Designing a nanobody against a DUF3572 protein

The target is a DUF3572 domain-containing protein from Alphaproteobacteria, possibly just one domain of it. The nanobody sits on a largely helical surface edged by loops. All structures and binding outcomes here come from computation, and none has been measured.

Target sequence: MPNRRTPNTEESEIIALKALGFLAADPDRLERFLALTGMTPQAIRPLAADPMFLGGVLDHLLSDQTLLLVFAETAGLTPGGIEAARASLPGAANDF

Starting nanobody: QVQLQESGGGLVQAGSSLRLACAATGSVSSIDQMGWYRQAPGKQRGMVAIILRSGKIYYADSVKGRFTISRDNAKNTVYLQMNSLKPEDTATYYCHAERYIRSDGVISTVDYWGQGTQVTVSS

Backbone model:
């Protein structure tokens, strides 16, 4: 009997878009994200619809506890919920 | 369907160590996050340490370097090793488990709490 449930892809994309907006609201947080991913600010808009990119946004938060905890509080989520959202987007460690 | 039972609290002097344990029973395979929260009188319940399904661990700043959370999957038990205890650590410590439930367009959670174990640190 399966007892575990996770957000679906749409719910997870919404969470990841909120995470992207959270980063973009602070120039230092956005600059660090762009530097770590090797991106320009102009690349973000076309990638915002790409679930592979959105998974990467959540990976960035999950690797940085300070960002993660602040975002989680703001969004009314927990780190476990954010990880569950990450797991439903492509490119996760288990990729499923 | 998840029950949590804490143990290991007590009265100790500052600088001492304690180890809390939380045994989970029931539908434990559905748990997405486990951890420890604490509440001192007149304060809100606050996060102490959490461990995610993947094994990622996060700590409150006030306990980093002193407390260690760990998990024994064979026993469905999480532990909190508390070293260099301070009077400010005095609180009721609660084990917490959480699972996420998918709902069409809405993410919701089911939370499980233990009854709590008292930790009192005297100077």
């Amino acid at each position: 009997m399966p007892n575990r449930r996770t957000p679906n892809t749409e719910e997870s994309e919404i969470i990841a878009l909120k995470a992207l907006g959270f980063l973009a609201a602070d120039p230092d947080r956005l600059e660090r994200f762009l530097a770590l991913t090797g991106m320009t600010p102009q690349a973000i808009r076309p990638l915002a619809a790409d679930p592979m990119f959105l998974g990467g946004v959540l990976d960035h938060l999950l690797s940085d506890q300070t960002l993660l905890l602040v975002f989680a509080e703001t969004a009314g989520l927990t780190p476990g919920g954010i990880e569950a959202a990450r797991a439903s987007l492509p490119g996760a460690a288990n990729d499923f | 369907q998840v029950q949590l039972q804490e143990s290991g609290g007590g009265l100790v002097q500052a600088g001492s160590s304690l180890r809390l344990a939380c045994a989970a029973t029931g539908s434990v395979s559905s748990i997405d996050q486990m951890g420890w929260y604490r509440q001192a009188p007149g304060k809100q319940r606050g996060m102490v340490a959490i461990i995610l399904r993947s094994g990622k661990i996060y700590y409150a700043d006030s306990v980093k370097g002193r407390f260690t959370i760990s998990r024994d999957n064979a026993k469905n038990t999480v532990y909190l090793q508390m070293n260099s205890l301070k009077p400010e650590d005095t609180a009721t410590y609660y084990c917490h488990a959480e699972r996420y439930i998918r709902s069409d367009g809405v993410i919701s959670t089911v939370d499980y709490w233990g009854q709590g174990t008292q930790v009192t640190v005297s100077s």

Numbering runs sequentially along each chain, without an antibody scheme. At the start, the binder's CDR1 reaches target R4 and G80, CDR2 lies against target L62, Q65, L68, P79 and E83, and CDR3 meets target P7, E11, T78, G80 and G81. Every mutation is in the binder, and each mutant is compared with the parent sequence, the best design so far.

1. What happens with S30→D, R102→N and V106→H, where S30 rests on target R4, R102 rests on target P7 and V106 grazes target E11? Predicted binding is reduced, and the parent sequence stays. The mutant cannot be placed reliably, so its contacts offer no explanation and no single mutation can be blamed.

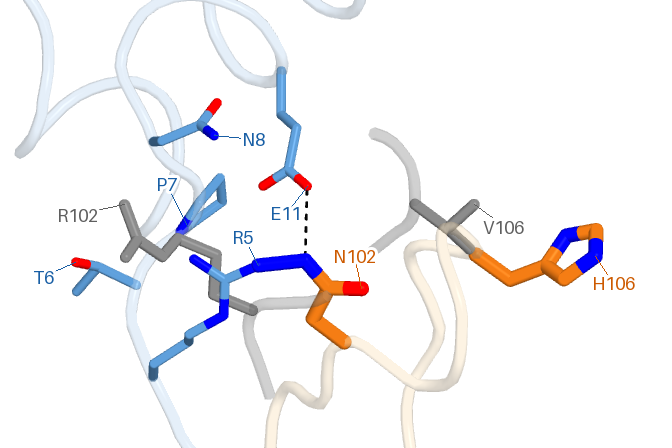
R102→N and V106→H near target P7, N8 and E11, with old side chains gray, new ones orange and target residues blue. Each close-up shows one of several predicted models, with close polar atoms joined by dashes; the text follows the consensus of the predictions, so the two can differ.

2. Does S27→H matter, at a CDR1 position with no steady target contact? Predicted binding is essentially unchanged, and the mutation is not kept. Histidine finds no lasting partner either. Binder Y100 trades its packing against target G81 for contacts with R5, T6 and E11, to no clear benefit.

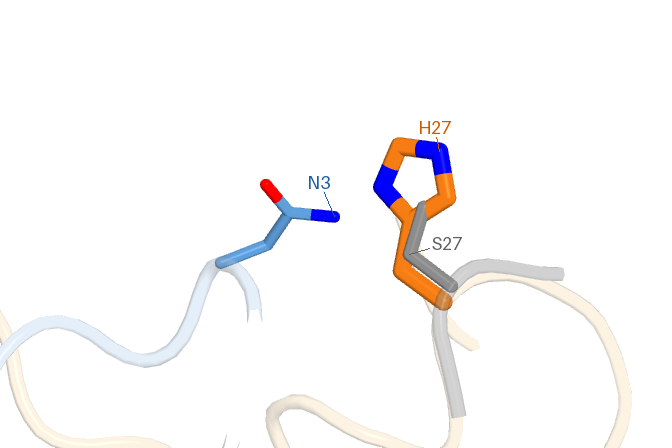
S27→H shown with target N3.

3. How do Y59→R, I101→V and S103→H fare, when the Y59 backbone hydrogen-bonds to target Q65 and the two CDR3 residues have no regular partner? Together they are expected to hurt, and they are dropped. No dependable pose emerges. Arginine could in principle make the same backbone bond, so the old contacts leave the loss unexplained.

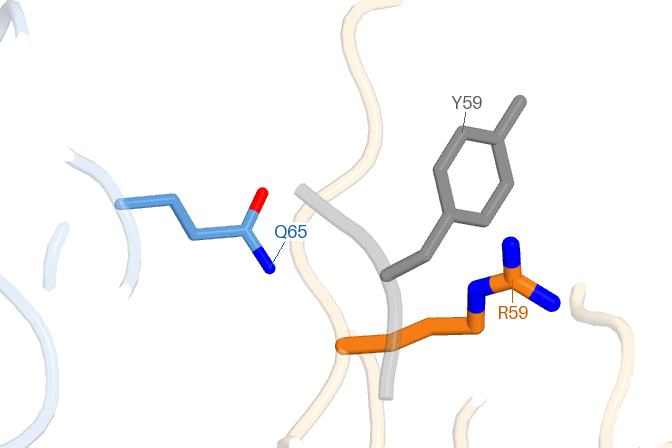
Y59→R beside target Q65.

4. What about D32→N, I57→E and I107→F, where D32 brushes target G80, I57 brushes target Q65 and I107 lies against target E11? The modelled interface improves, and this mutant becomes the parent sequence. N32 settles against G80, while E57 stays peripheral. In CDR3, F107 covers target P7, E11 and I15, and its backbone hydrogen-bonds to E11. The larger ring plausibly buries more nonpolar surface, though the credit belongs to the set.

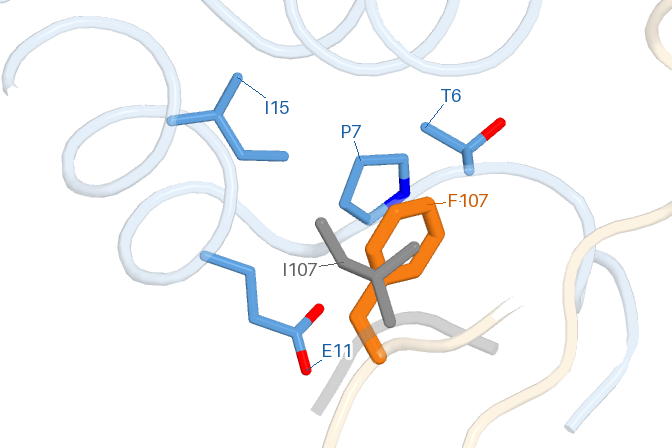
I107→F among target T6, P7, E11 and I15.

5. What does S54→D do in CDR2, where serine hydrogen-bonds to target E83 through both backbone and side chain? It is predicted to impair binding severely and is discarded. The mutant has no trustworthy pose. The likely reason is that aspartate removes a hydroxyl donor and puts a negative charge beside the negative glutamate.

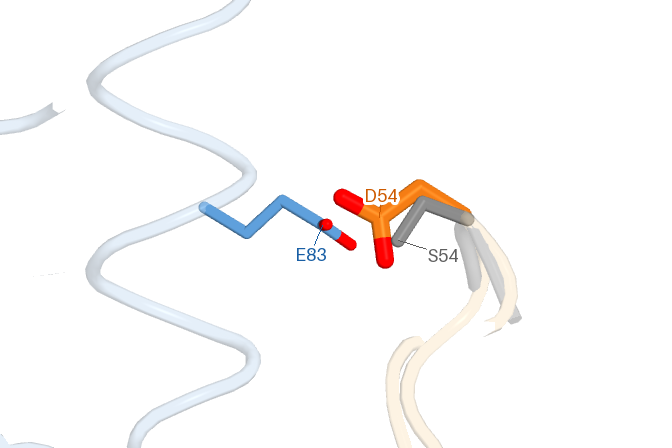
S54→D beside target E83, overlaid on the parent's pose.

6. Where do K56→L, I101→V and V106→L lead, given that K56 skims target L62 and E83, I101 has no steady contact and V106 skims target E11? Predicted binding is improved, and all three are carried forward. Both leucines keep the same faint contacts, and V101 just reaches target R5. Such small differences do not explain the gain.

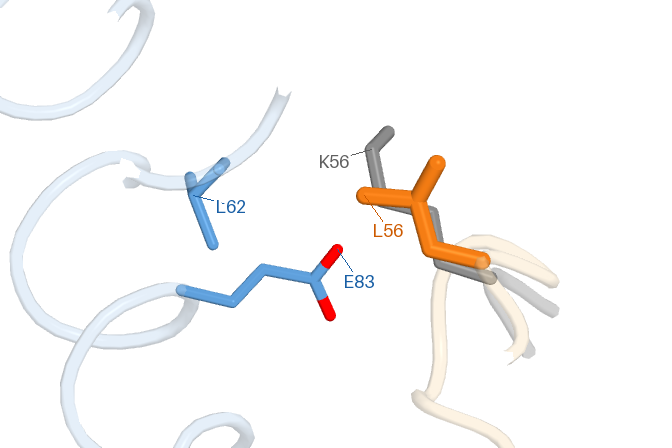
K56→L with target L62 and E83.

7. What follows from N32→D, Q33→L and F107→L? Both CDR1 residues rest on target G80, with Q33 hydrogen-bonding to its backbone, while F107 covers target P7, I15, L77 and G81 and bonds to E11. The modelled interface deteriorates sharply, so the parent sequence stands. No reliable placement is found. Leucine cannot make glutamine's side-chain hydrogen bond, which is one possible cause among these changes.

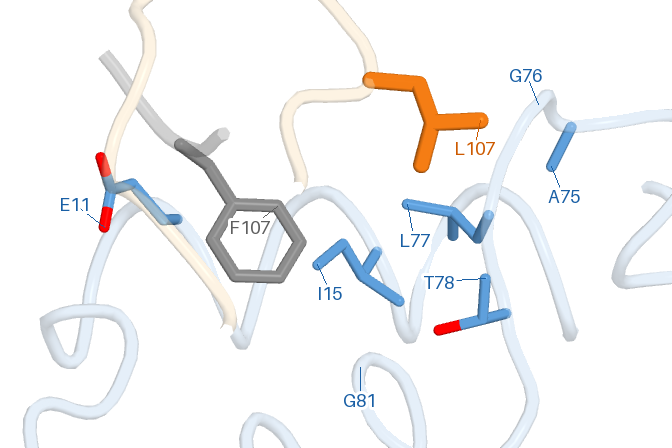
F107→L overlaid on the parent's pose, near target E11, I15, L77 and G81.

8. How does the binder respond to S29→P, R53→Y and R102→L? S29 grazes target P2 and R4, R53 lies against target R4 and bonds through its backbone to E83, and R102 meets target R5 and N8. Both binder arginines thus sit near like charges. Predicted binding is greatly reduced, and the set is dropped. The pose is uncertain, but any relief of repulsion may be outweighed by lost packing or by proline constraining CDR1.

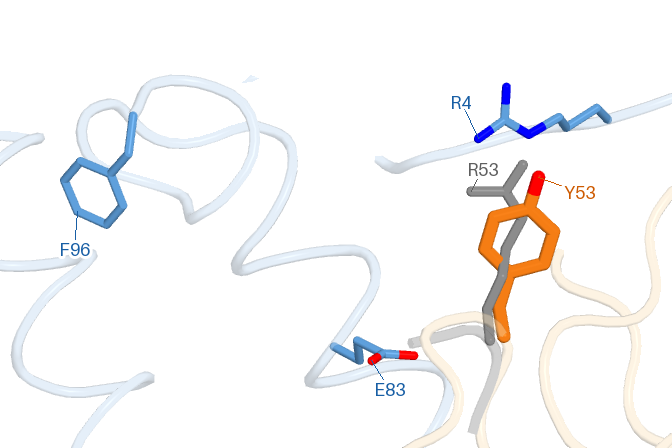
R53→Y with target R4, E83 and F96.

9. What comes of Y100→I, which replaces a CDR3 ring lying along target R5, T6 and P7? It is expected to help, and it enters the parent sequence. I100 only brushes target G81 and A84. Binder F107 leaves target P7 and G81 and gains A85, while binder R53 is no longer close to the positive target R4. The benefit may therefore be indirect, with a smaller side chain letting other residues settle.

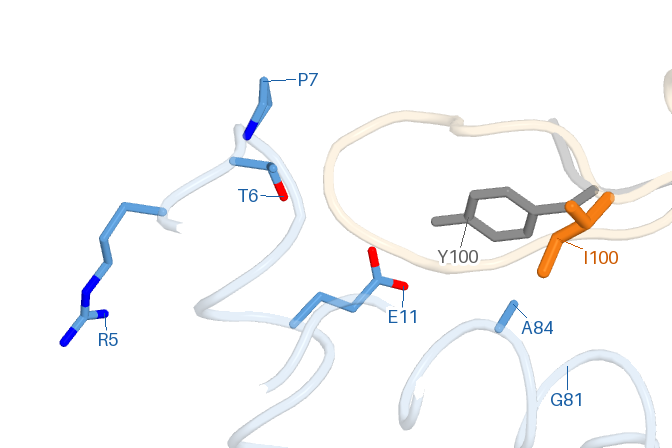
Y100→I with target R5, T6, P7, G81 and A84.

10. What is the effect of Q33→L, R53→K and L106→I? Q33 bonds to the backbone of target G80, R53 contacts target E83 and F96, and L106 now lies against target E11 and makes a backbone hydrogen bond to it. The combination is predicted to impair binding heavily and is set aside. The nanobody adopts a different pose, with L33 grazing target I14 and K18 and the other two disengaged. Q33→L also appears in mutant 7, which casts suspicion on losing the G80 bond.

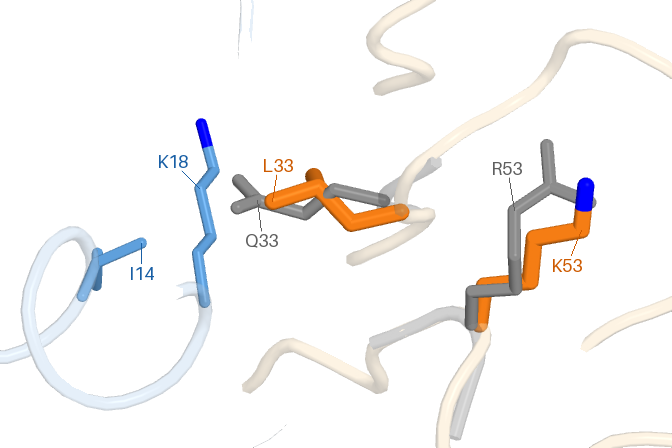
Q33→L and R53→K with target I14 and K18, the parent overlaid on the mutant.

11. And if R53→K comes with S103→E and T109→V, altering the residue at target E83 and F96 along with two that lack steady contacts? Predicted binding is much reduced, and none is kept. The pose shifts: K53 only skims target E83 and D95, while V109 pairs backbone to backbone with target R4. Binder N32 loses its packing on target G80, as does F107 on target E11 and A85. The new contact apparently cannot make up for these losses.

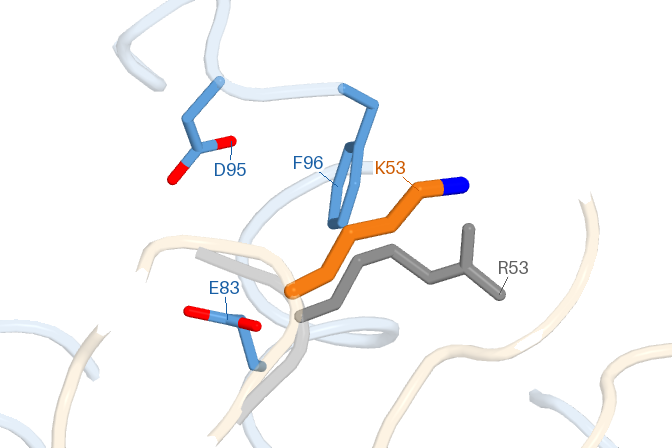
R53→K near target E83, D95 and F96.

12. Does L106→Y make a difference, where leucine rests on target E11 and bonds to it through the backbone? Predicted binding stays about level, so leucine remains. Tyrosine lightly touches target P7, N8 and E11, and binder F107 loses target A85. These particular contacts seem to be dispensable.

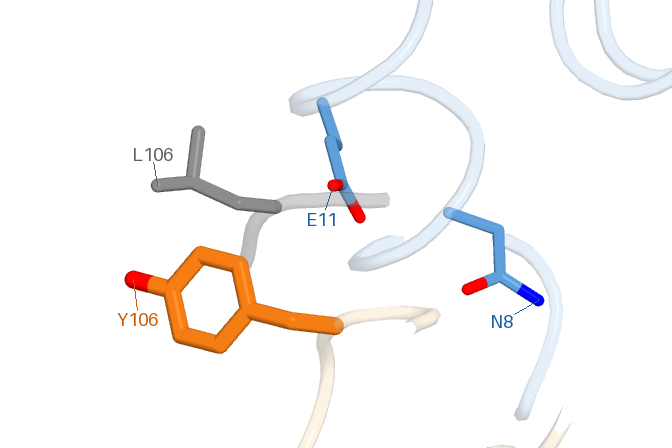
L106→Y near target N8 and E11, the parent overlaid on the mutant.

13. What results from L52→T, S54→H and G105→V? L52 sits against target P79 and E83, S54 bonds to E83 and touches target F96, and G105 grazes target E11. The modelled interface deteriorates badly, and the mutant is rejected. It has no credible pose. Threonine offers less nonpolar surface, histidine may not fit serine's space, and valine restricts the backbone, so any of them could contribute.

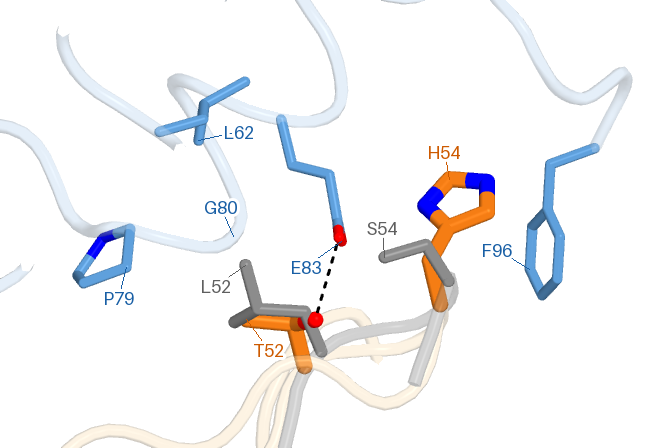
L52→T and S54→H near target P79, E83 and F96.

14. How do R53→K, L106→I and F107→L behave together? R53 meets target E83 and F96, both CDR3 residues make backbone bonds to target E11, and F107 spreads over target N8, E11, I15, A84 and A85. Predicted binding is roughly unchanged, and the parent sequence is retained. Packing thins, but K53 and L107 keep their backbone bonds, which may matter more. This tolerance suggests that R53→K alone does not account for mutants 10 and 11.

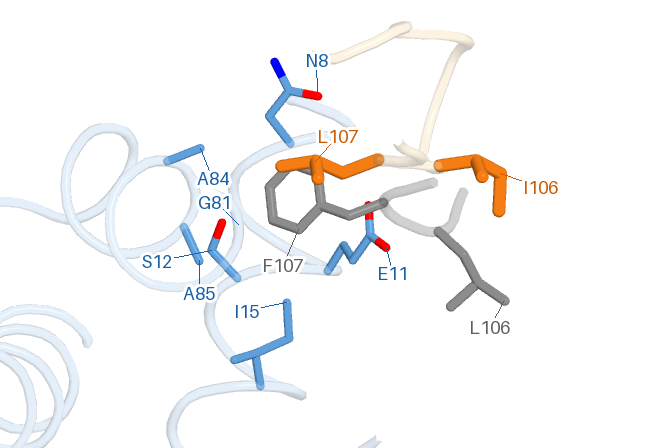
F107→L and L106→I with target N8, E11, I15, A84 and A85.

15. What if L106→I and F107→L, both at target E11, are instead joined by Q33→L at target G80? This set is expected to hurt greatly and is not adopted. The nanobody sits differently, with L33 brushing target K18, L107 against target T74 and I106 unengaged. The contrast with mutant 14 points to glutamine's hydrogen bond as a likely anchor for the pose.

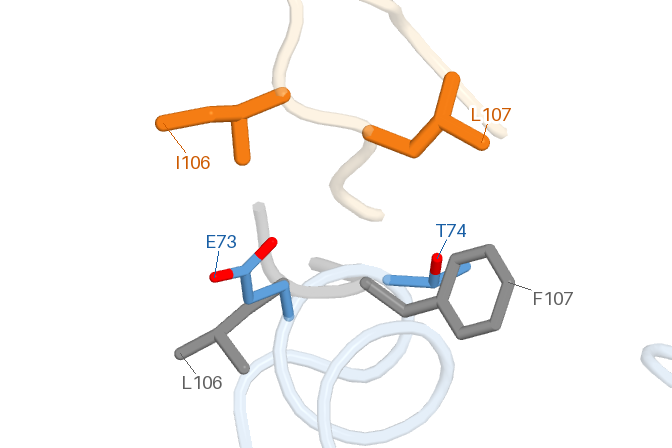
F107→L and L106→I with target E73 and T74, the parent overlaid on the mutant.

16. What does Q33→R do alone, offering the backbone of target G80 a different polar partner? Predicted binding is strongly reduced, so glutamine stays. No convincing pose is found. Since both leucine and arginine fare poorly, the position probably needs a neutral hydrogen-bonding group of about glutamine's reach.

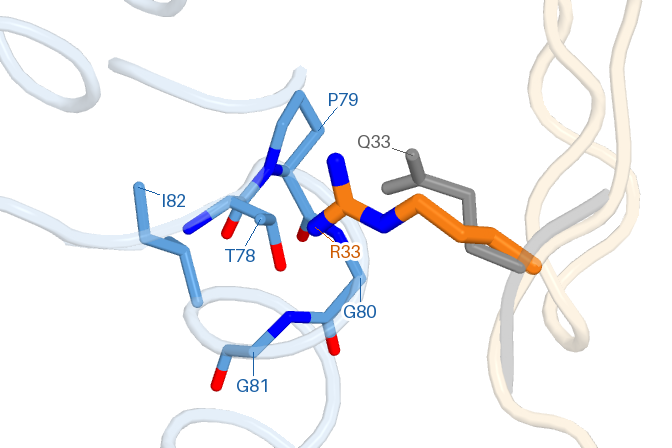
Q33→R overlaid on the parent's pose, beside target P79, G80 and G81.

17. How do E98→R, L106→R and F107→K turn out, when E98 hydrogen-bonds to target T78 and the other two lie against the acidic target E11? They are predicted to impair binding drastically and are discarded. The mutant cannot be positioned with confidence. Any attraction to E11 may be outweighed by disturbing the T78 bond or by bringing charge to the nonpolar target I15, A84 and A85.

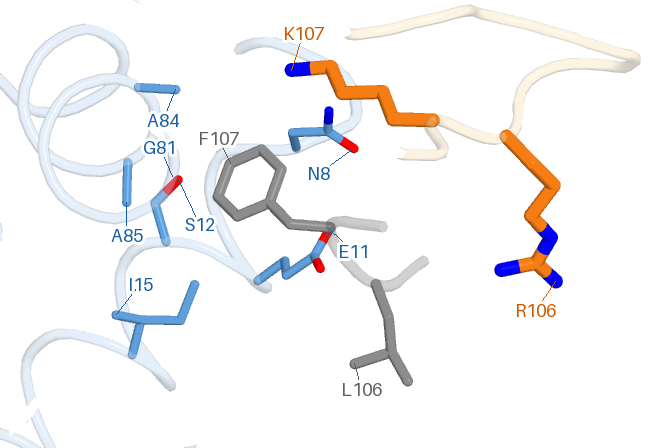
F107→K and L106→R overlaid on the parent's pose, near target E11, I15, A84 and A85.

18. What do I50→L, Y59→L and F107→L bring, where I50 rests on target P79, Y59 bonds to target Q65 and F107 covers the patch around target E11 and I15? The modelled interface deteriorates, and the parent sequence holds. L50 and L59 keep the old contacts, but L107 loses the E11 bond and lies on target P7, I15, L77 and G81. Binder I100 gains target R5, and binder R53 again nears target R4. The lost bond and renewed repulsion may contribute, though F107→L is tolerated in mutant 14.

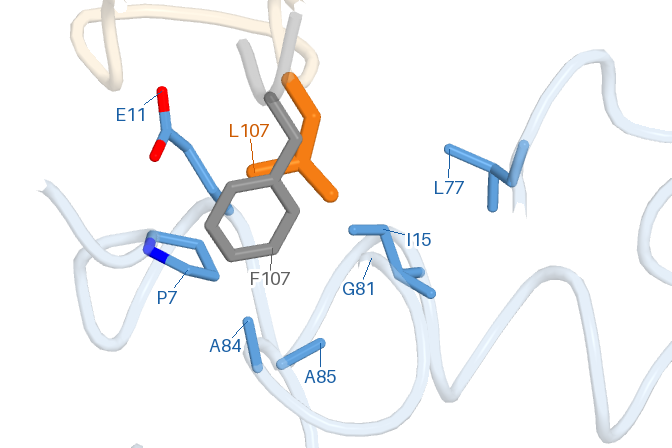
F107→L with target P7, E11, I15, L77 and G81.

The best design is mutant 9, which carries D32→N, K56→L, I57→E, Y100→I, I101→V, V106→L and I107→F. Its predicted binding is greatly improved over the start, and its interface is modelled with moderate confidence.

Final nanobody: QVQLQESGGGLVQAGSSLRLACAATGSVSSINQMGWYRQAPGKQRGMVAIILRSGLEYYADSVKGRFTISRDNAKNTVYLQMNSLKPEDTATYYCHAERIVRSDGLFSTVDYWGQGTQVTVSS

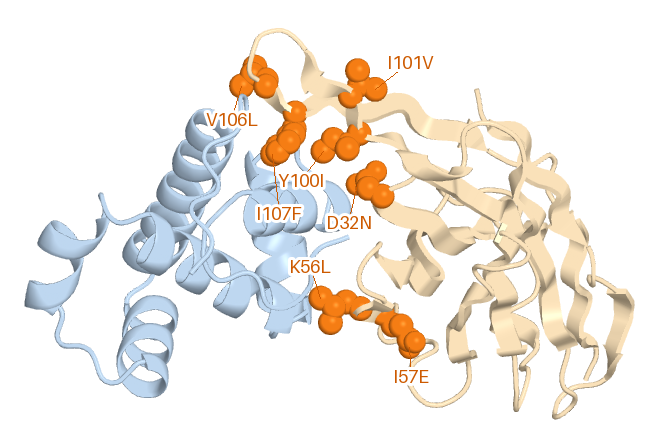
The whole final complex, with the target pale blue, the binder pale orange and side chains that differ from the start as orange spheres.

The predictions favor a binder that holds the target stretch from T78 to E83 with well-placed hydrogen bonds. That means neutral amides at binder 32 and especially 33 for the G80 backbone, a small hydroxyl at 54 for E83, and glutamate at 98 for T78. Single mutations support Q33 and S54, while N32 and E98 are changed only in combinations. Around them, the binder's nonpolar I50 and L52 cover target P79, and its aromatic Y58, never mutated, meets target L62, Q65 and L68.

In CDR3, the predictions favor isoleucine over tyrosine at 100 and a hydrophobic residue at 107, phenylalanine in the best design, facing target I15, A84 and A85. Binder positions 53, 59, 106 and 107 hydrogen-bond through their backbones, and 53, 106 and 107 accept some substitutions. The clearest things to avoid are leucine or arginine at 33 and a negative charge at 54. Placing positive charges at 98, 106 and 107 together is also strongly disfavored.